Engineer: The target is a phage head closure protein from Enterococcus, possibly one domain of it, and our design is a 66-residue minibinder.

Target: MPLIKTSDLRERVSFVEKKTIKDDRGQPKTTEVEVATVWASIKEQMFKDKVATVGTVLEGTISFIIRYKQDFDINTNMKVKWNNETYEIVDYSKGVFGQDFTVISARLV

Starting binder: SERERRFRRFIVLLNLLLIFADYGDARGARRTLREIERVNAGFGDPKMDALVDAARRTVAELERQQ

Predicted structure:
């Protein structure tokens, strides 16, 4: 029995990536393109022993939990948009919680 | 770089362990701890070593509650 349920995914988040296109004058232009908008759960985790966790490694990171089945392939060059903020993807683990979910660790830009 | 890749992996695994602990999944947390220990082996960063120790305490406490 899975510990996390689809009903826990209550936030909308968007995945975006940079794409280089040419403007009307043929010059390269970098633009941000939305890849997908999906349901997610947002987790901000800290060890109870804050002295052991004080430092830069976990500071400012949050986790996005999404369904494993998606119409796009996540990669670490993408960014996540949530709550009018942009997050850089640190890394992700696919197929957690009975292979039904993906956990994404991200840091505020 | 290989060191930067290991560091990024370490971060996601720590967060995953804490999520397992929040849901009370001791088996998931223990599995994740083993991966954390592998990634940290020979890395030589005392702050990462301290985080592994905190993760060990978290998993041990969770297992005692089962």
């Amino acid at each position: 029995m899975p510990l996390i349920k689809t009903s826990d995914l209550r936030e909308r988040v968007s995945f975006v990536e940079k794409k280089t296109i040419k403007d009307d004058r043929g010059q390269p232009k970098t633009t941000e393109v939305e890849v997908a908008t999906v349901w997610a759960s947002i987790k901000e985790q800290m060890f109870k022993d804050k002295v052991a966790t004080v430092g830069t490694v976990l500071e400012g990171t949050i986790s996005f939990i999404i369904r494993y089945k998606q119409d796009f392939d996540i990669n670490t060059n993408m960014k996540v948009k949530w709550n009018n903020e942009t997050y850089e993807i640190v890394d992700y683990s696919k197929g957690v919680f009975g292979q039904d979910f993906t956990v994404i660790s991200a840091r505020l830009v | 770089s290989e060191r930067e890749r290991r560091f990024r992996r370490f971060i996601v695994l720590l967060n995953l362990l804490l999520i397992f602990a929040d849901y009370g999944d001791a088996r998931g947390a223990r599995r994740t701890l083993r991966e954390i220990e592998r990634v940290n082996a020979g890395f030589g960063d005392p702050k990462m070593d301290a985080l592994v120790d905190a993760a060990r305490r978290t998993v041990a406490e969770l297992e005692r509650q089962q």

What is the site like?

Analyst: It spans strands, helices and loops, mixing hydrophobic patches with polar and charged residues. Every structure and binding effect here is a model's prediction rather than an experimental result. Each mutant is compared with the parent, meaning the best design so far.

Engineer: What does R8T do in the binder's first helix?

Analyst: Predicted binding is much weaker. Arginine lies against target V90 and hydrogen-bonds to its backbone. Threonine, probably too short for that bond, only grazes V90, and the binder shifts.

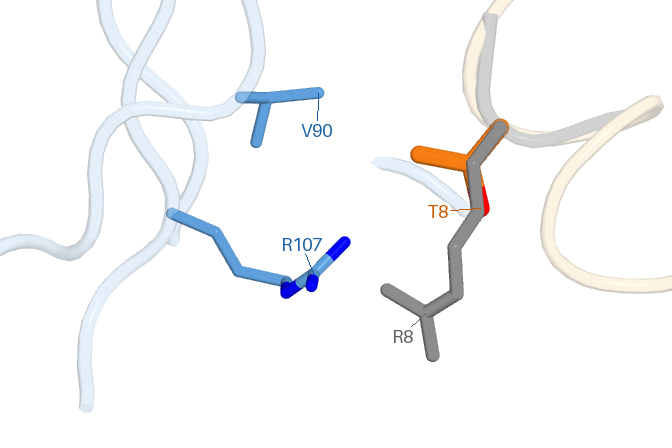
R8T beside target V90 and R107, with the old side chain gray, the new one orange and target residues blue. The close-ups each come from a single predicted structure, whose polar contacts are dashed; the text counts only contacts that most of the models share.

Engineer: And I19Q, farther along that helix?

Analyst: It is predicted to be very harmful. Isoleucine rests against target K43, Q45, I65 and F97, while the mutant has no reliable placement. A polar amide probably suits this partly hydrophobic patch poorly.

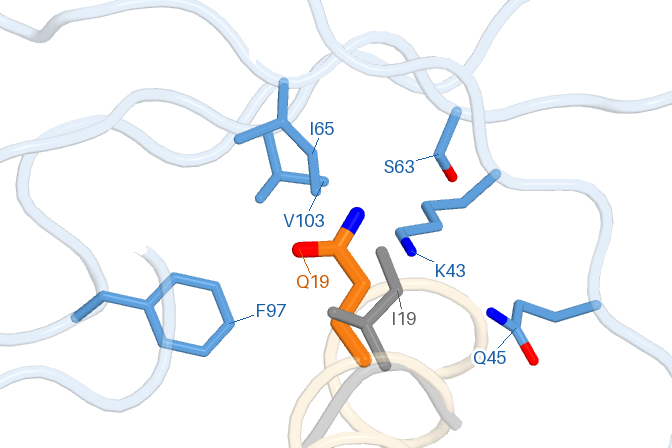
I19Q overlaid on the parent's pose, near target K43, I65 and F97.

Engineer: What about V12N?

Analyst: This mutant is predicted to bind far worse. Valine sits against target D91, Y92 and S105. With asparagine the binding pose is uncertain, perhaps because burying an amide costs its bonds to water.

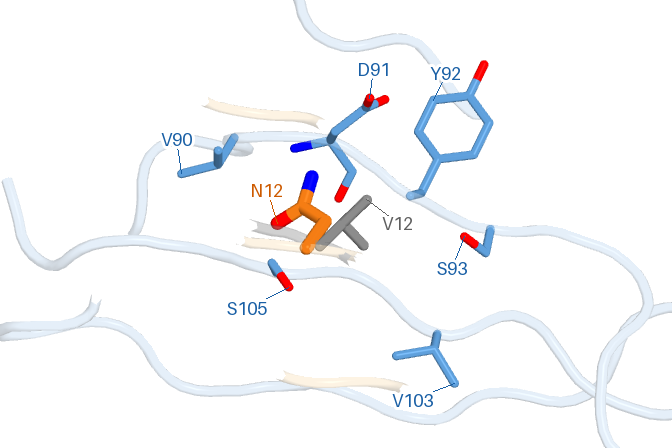
V12N overlaid on the parent's pose, near target D91, Y92 and S105.

Engineer: How does Y23V fare, at the helix's end?

Analyst: It is predicted to be harmless, without a gain, so the parent stays. Valine keeps tyrosine's contacts with target L3 and I4 but loses K43, suggesting that a smaller hydrophobic group suffices.

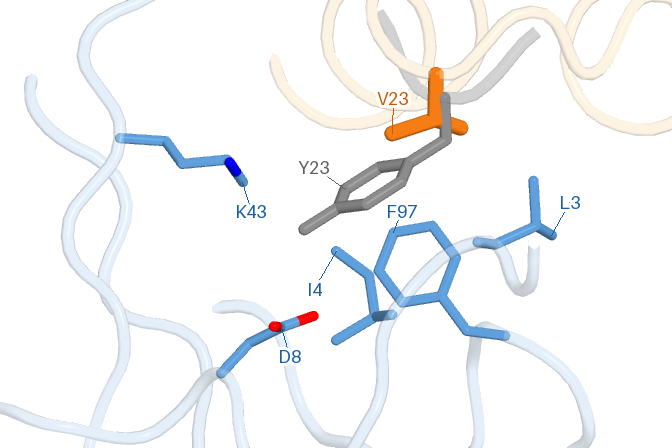
Y23V with target L3, I4 and K43.

Engineer: And I19Y?

Analyst: Predicted binding is far weaker. Tyrosine still meets target K43, I65 and F97, but binder V12, L18 and Y23 lose touch with target S105, Q45 and I4, respectively. The bulky ring may disturb the helix's seating.

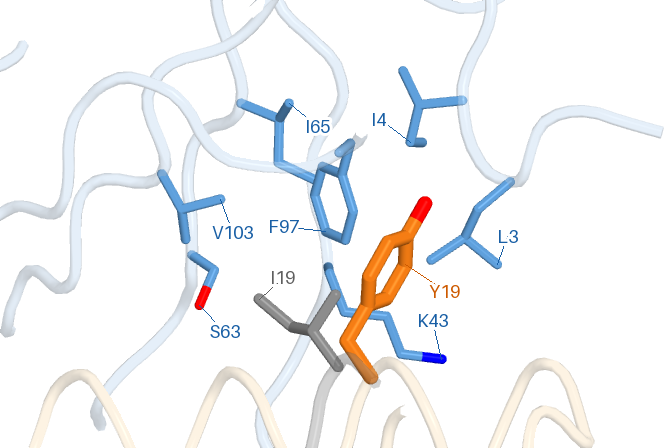
I19Y with target I4, K43, I65 and F97.

Engineer: What happens with L16P, in the same helix?

Analyst: It is predicted to be very harmful. Leucine touches target V96, whereas the mutant cannot be placed with confidence. Proline lacks a backbone amide hydrogen and likely disrupts the helix.

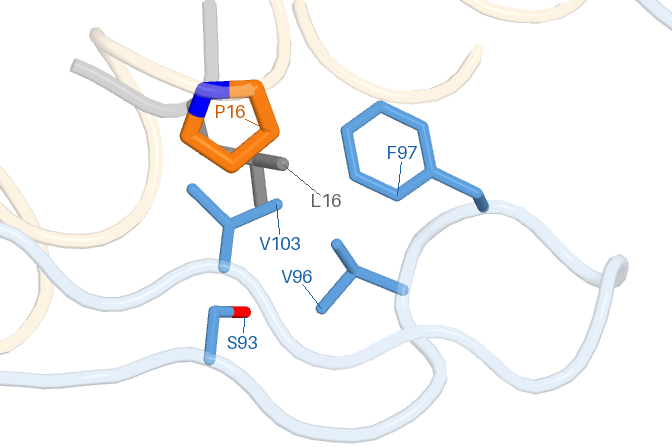
L16P with target S93, V96 and F97.

Engineer: And L16S?

Analyst: Predicted binding is about the same, and the parent stays. Serine gives up target V96 and only brushes V103, so leucine's bulk seems dispensable.

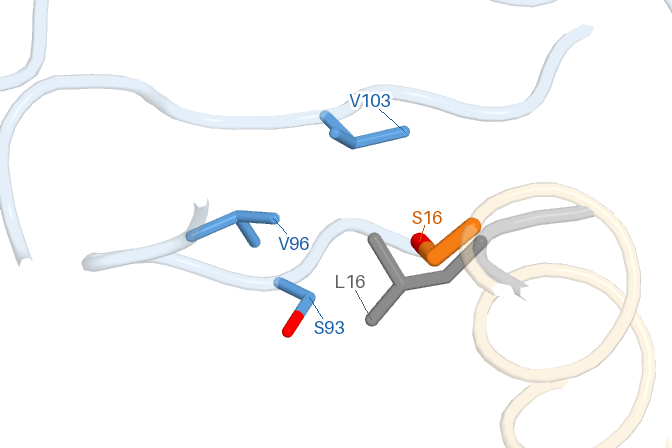
L16S with target S93, V96 and V103.

Engineer: What about L16T?

Analyst: It is predicted to bind better and becomes the parent. Threonine replaces leucine's contact with light touches on target S93, V96 and V103. Its compact, branched shape may fit better, though the contacts don't explain the gain.

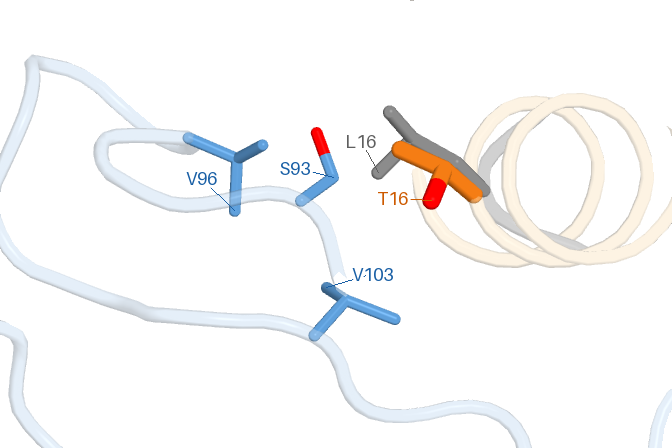
L16T with target S93, V96 and V103.

Engineer: What does Y23D do?

Analyst: The substitution is predicted to be harmful. In this parent, tyrosine contacts target L3, I4 and F97 and hydrogen-bonds to K43. Aspartate retains only L3, and its charge probably suits those hydrophobic neighbors poorly.

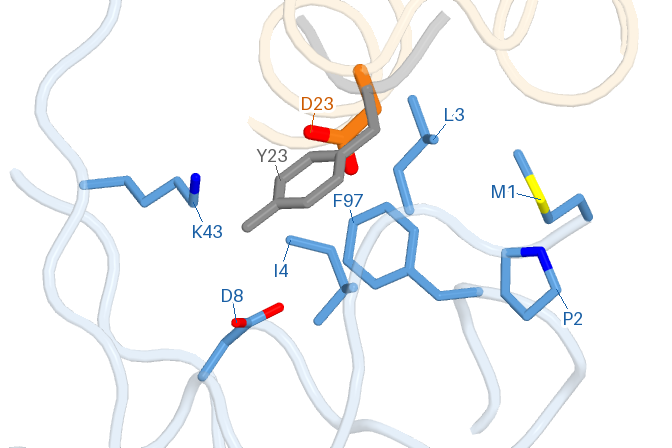
Y23D with target L3, I4, K43 and F97.

Engineer: And L18E/Y23V, both in the first helix?

Analyst: Predicted binding is weaker. Leucine lies against target Q45, M46 and F47, but glutamate finds no lasting partner, and valine keeps only target I4. Y23V was tolerated in the earlier parent, which points to L18E without isolating it.

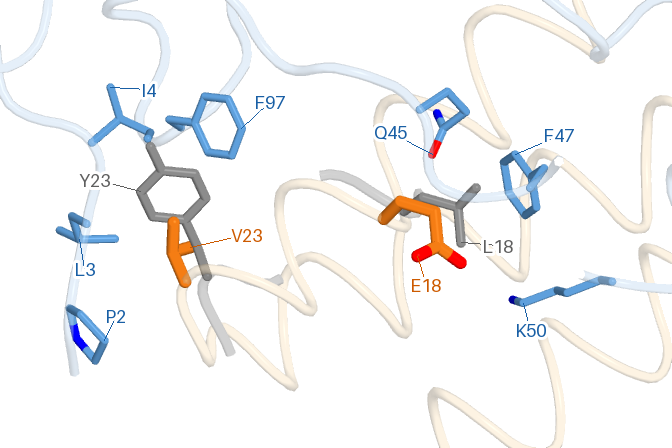
L18E/Y23V with target L3, I4, Q45 and F47.

Engineer: How about R8K/N15K?

Analyst: The pair is predicted to bind worse. Binder K8 touches target V90 without arginine's backbone bond. Binder K15 trades asparagine's hydrogen bonds to target T61 and S105 for bonds to the Q45 and T61 backbones. Binder R9 also loses its salt bridge to target D91. Either substitution could be responsible.

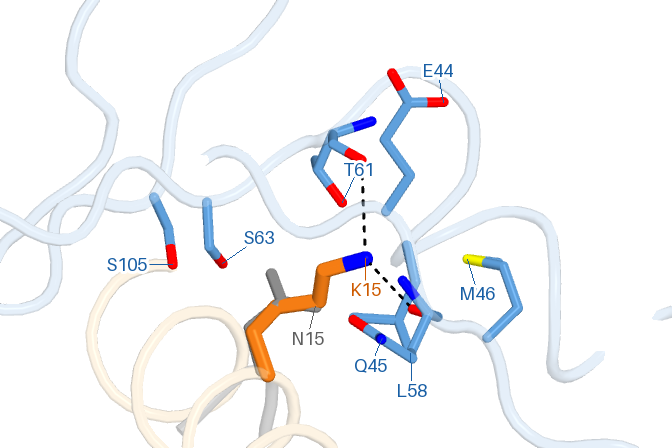
N15K with target Q45, L58, T61 and S105.

Engineer: What about F20A/L51N, in the first and third helices?

Analyst: Together they are predicted to be helpful, and both enter the parent. Alanine only skims target F97, where phenylalanine rested, and binder T16 now reaches F97. Position 51 moves from target F47 and T56 to V54 and V57. Less bulk may let the binder settle differently, but neither substitution can be credited alone.

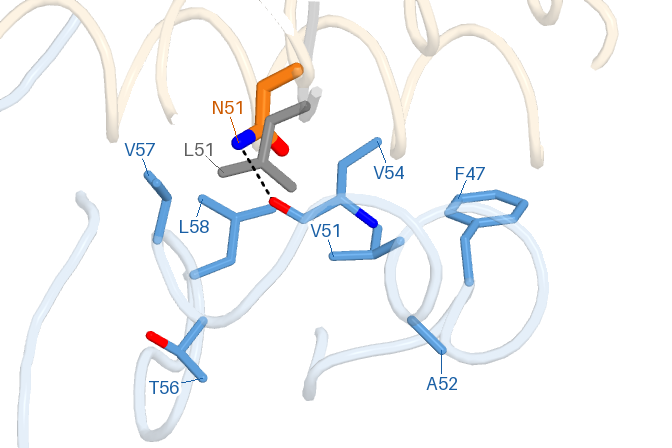
L51N with target F47, V54, T56 and V57.

Engineer: And G28S, in the second helix?

Analyst: Predicted binding is stronger, so it carries forward. Glycine has no stable target contact, whereas serine meets target F97. That contact may help, as may a less flexible helix.

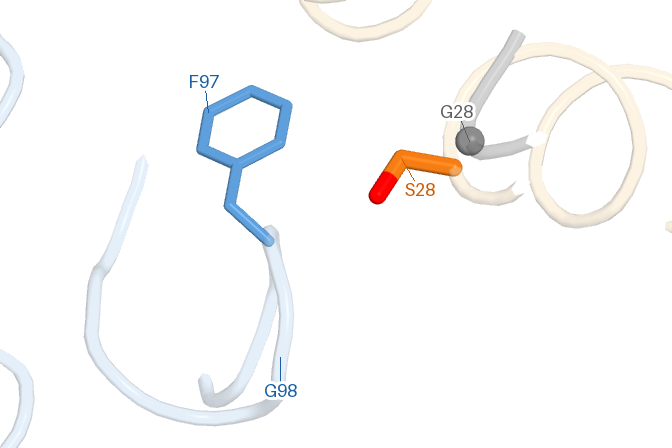
G28S with target F97 and G98.

Engineer: What does N15H do?

Analyst: It is predicted to be neutral, and the parent stays. Histidine keeps asparagine's hydrogen bonds to target T61 and S105, bonds to S63 too, and reaches F47 and I62. Extra contacts need not strengthen predicted binding.

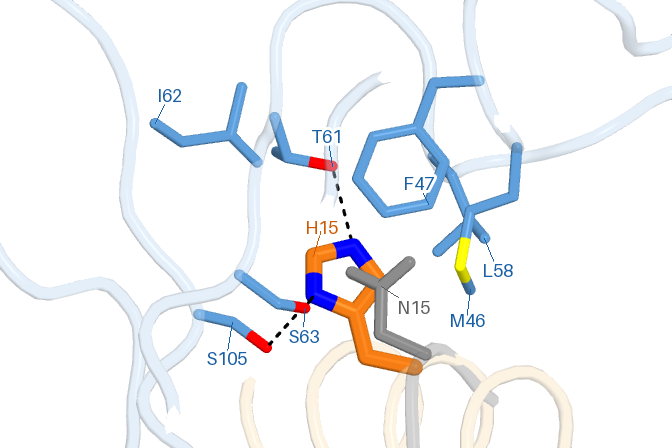
N15H with target F47, T61, I62, S63 and S105.

Engineer: And N15L/N51I?

Analyst: Predicted binding hardly changes, so neither is kept. The asparagines' hydrogen bonds to target T61, S105 and the V54 backbone disappear. Leucine lies against target L58 and S105, and isoleucine against T53, V54 and V57, so nonpolar contact may compensate.

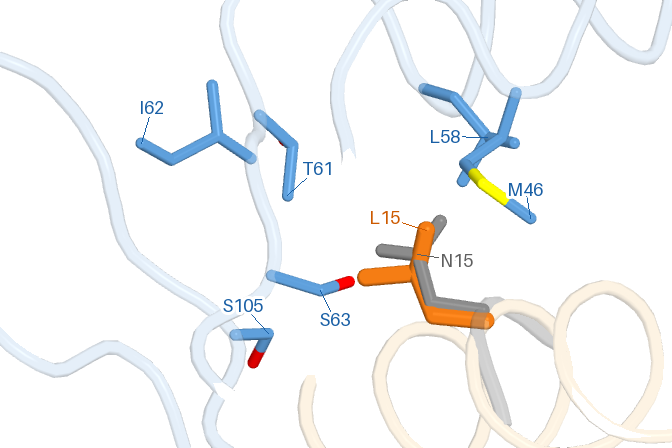
N15L with target L58, T61 and S105.

Engineer: How does L18E/I19M fare?

Analyst: It is predicted to bind much worse. Glutamate exchanges leucine's packing against target M46 and K50 for a salt bridge to K50. Methionine loses isoleucine's contacts with target M46 and F97. Lost hydrophobic contact probably outweighs the bridge, though the substitutions' shares are unknown.

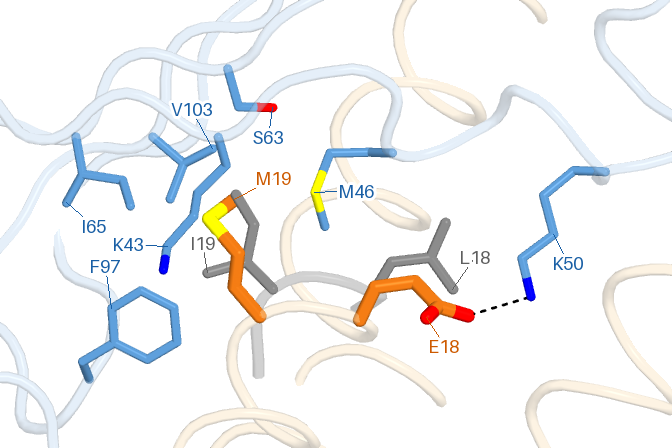
L18E/I19M with target M46, K50, I65 and F97.

Engineer: What about G24D, in the loop after the first helix?

Analyst: It is predicted to be harmless but no improvement, so the parent stays. Glycine grazes target M1 and P2, and aspartate grazes L3, consistent with a peripheral position.

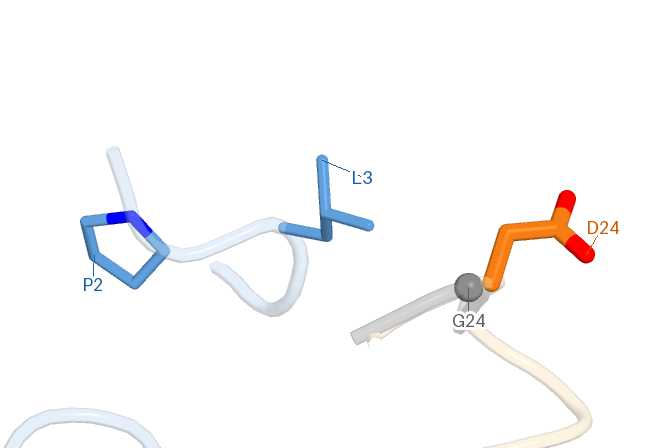
G24D with target P2 and L3.

Engineer: And T16L, restoring leucine?

Analyst: Predicted binding is weaker, so threonine stays. Leucine keeps target V96 and F97 and adds V103, but binder V12, N15 and I19 lose target V103, L58 and M46, respectively. The larger side chain may unsettle its neighbors.

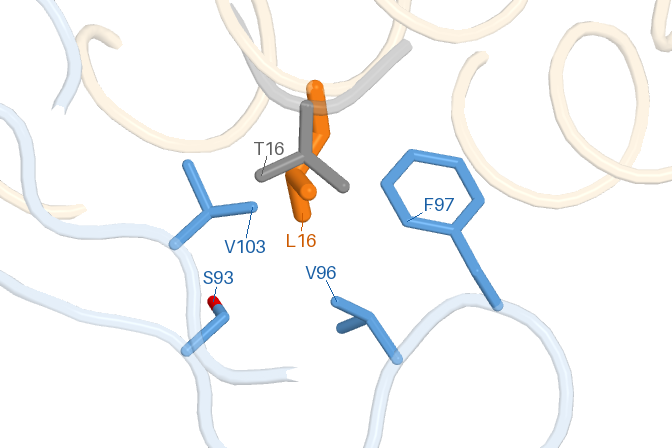
T16L with target V96, F97 and V103.

Engineer: Which design is best overall?

Analyst: The one carrying L16T/F20A/G28S/L51N, which is predicted to bind far better than the start, with a confidently modelled interface.

Final binder: SERERRFRRFIVLLNTLLIAADYGDARSARRTLREIERVNAGFGDPKMDANVDAARRTVAELERQQ

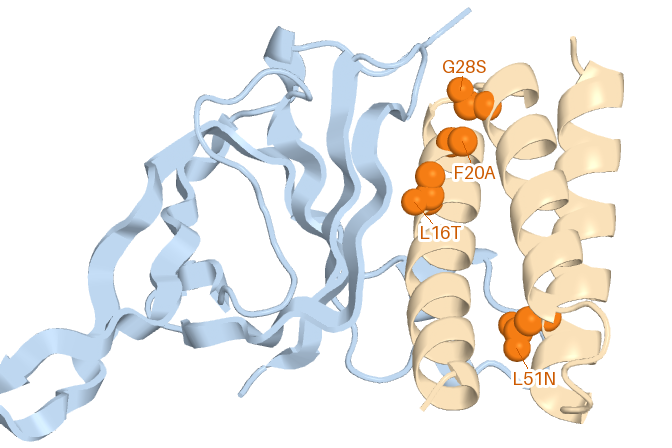
The final complex, with the target pale blue, the binder pale orange and side chains that differ from the start as orange spheres.

Engineer: What does this target want from a binder?

Analyst: The predictions favor an interface carried by the binder's first helix. It has arginine at 8 reaching the target's V90 backbone, valine at 12 against the strands, and isoleucine at 19 beside target I65 and F97. They favor threonine at 16 and probably leucine at 18. Serine at 28 is preferred too, as is alanine at 20 paired with asparagine at 51.

Binder position 23 accepts tyrosine or valine, and 15 accepts asparagine or histidine, or leucine alongside N51I. The predictions disfavor threonine at 8, polar amides at 12 or 19, tyrosine at 19, proline at 16 and aspartate at 23. R8K/N15K and the pairs containing L18E are also predicted to bind worse, even where they form new hydrogen bonds or a salt bridge.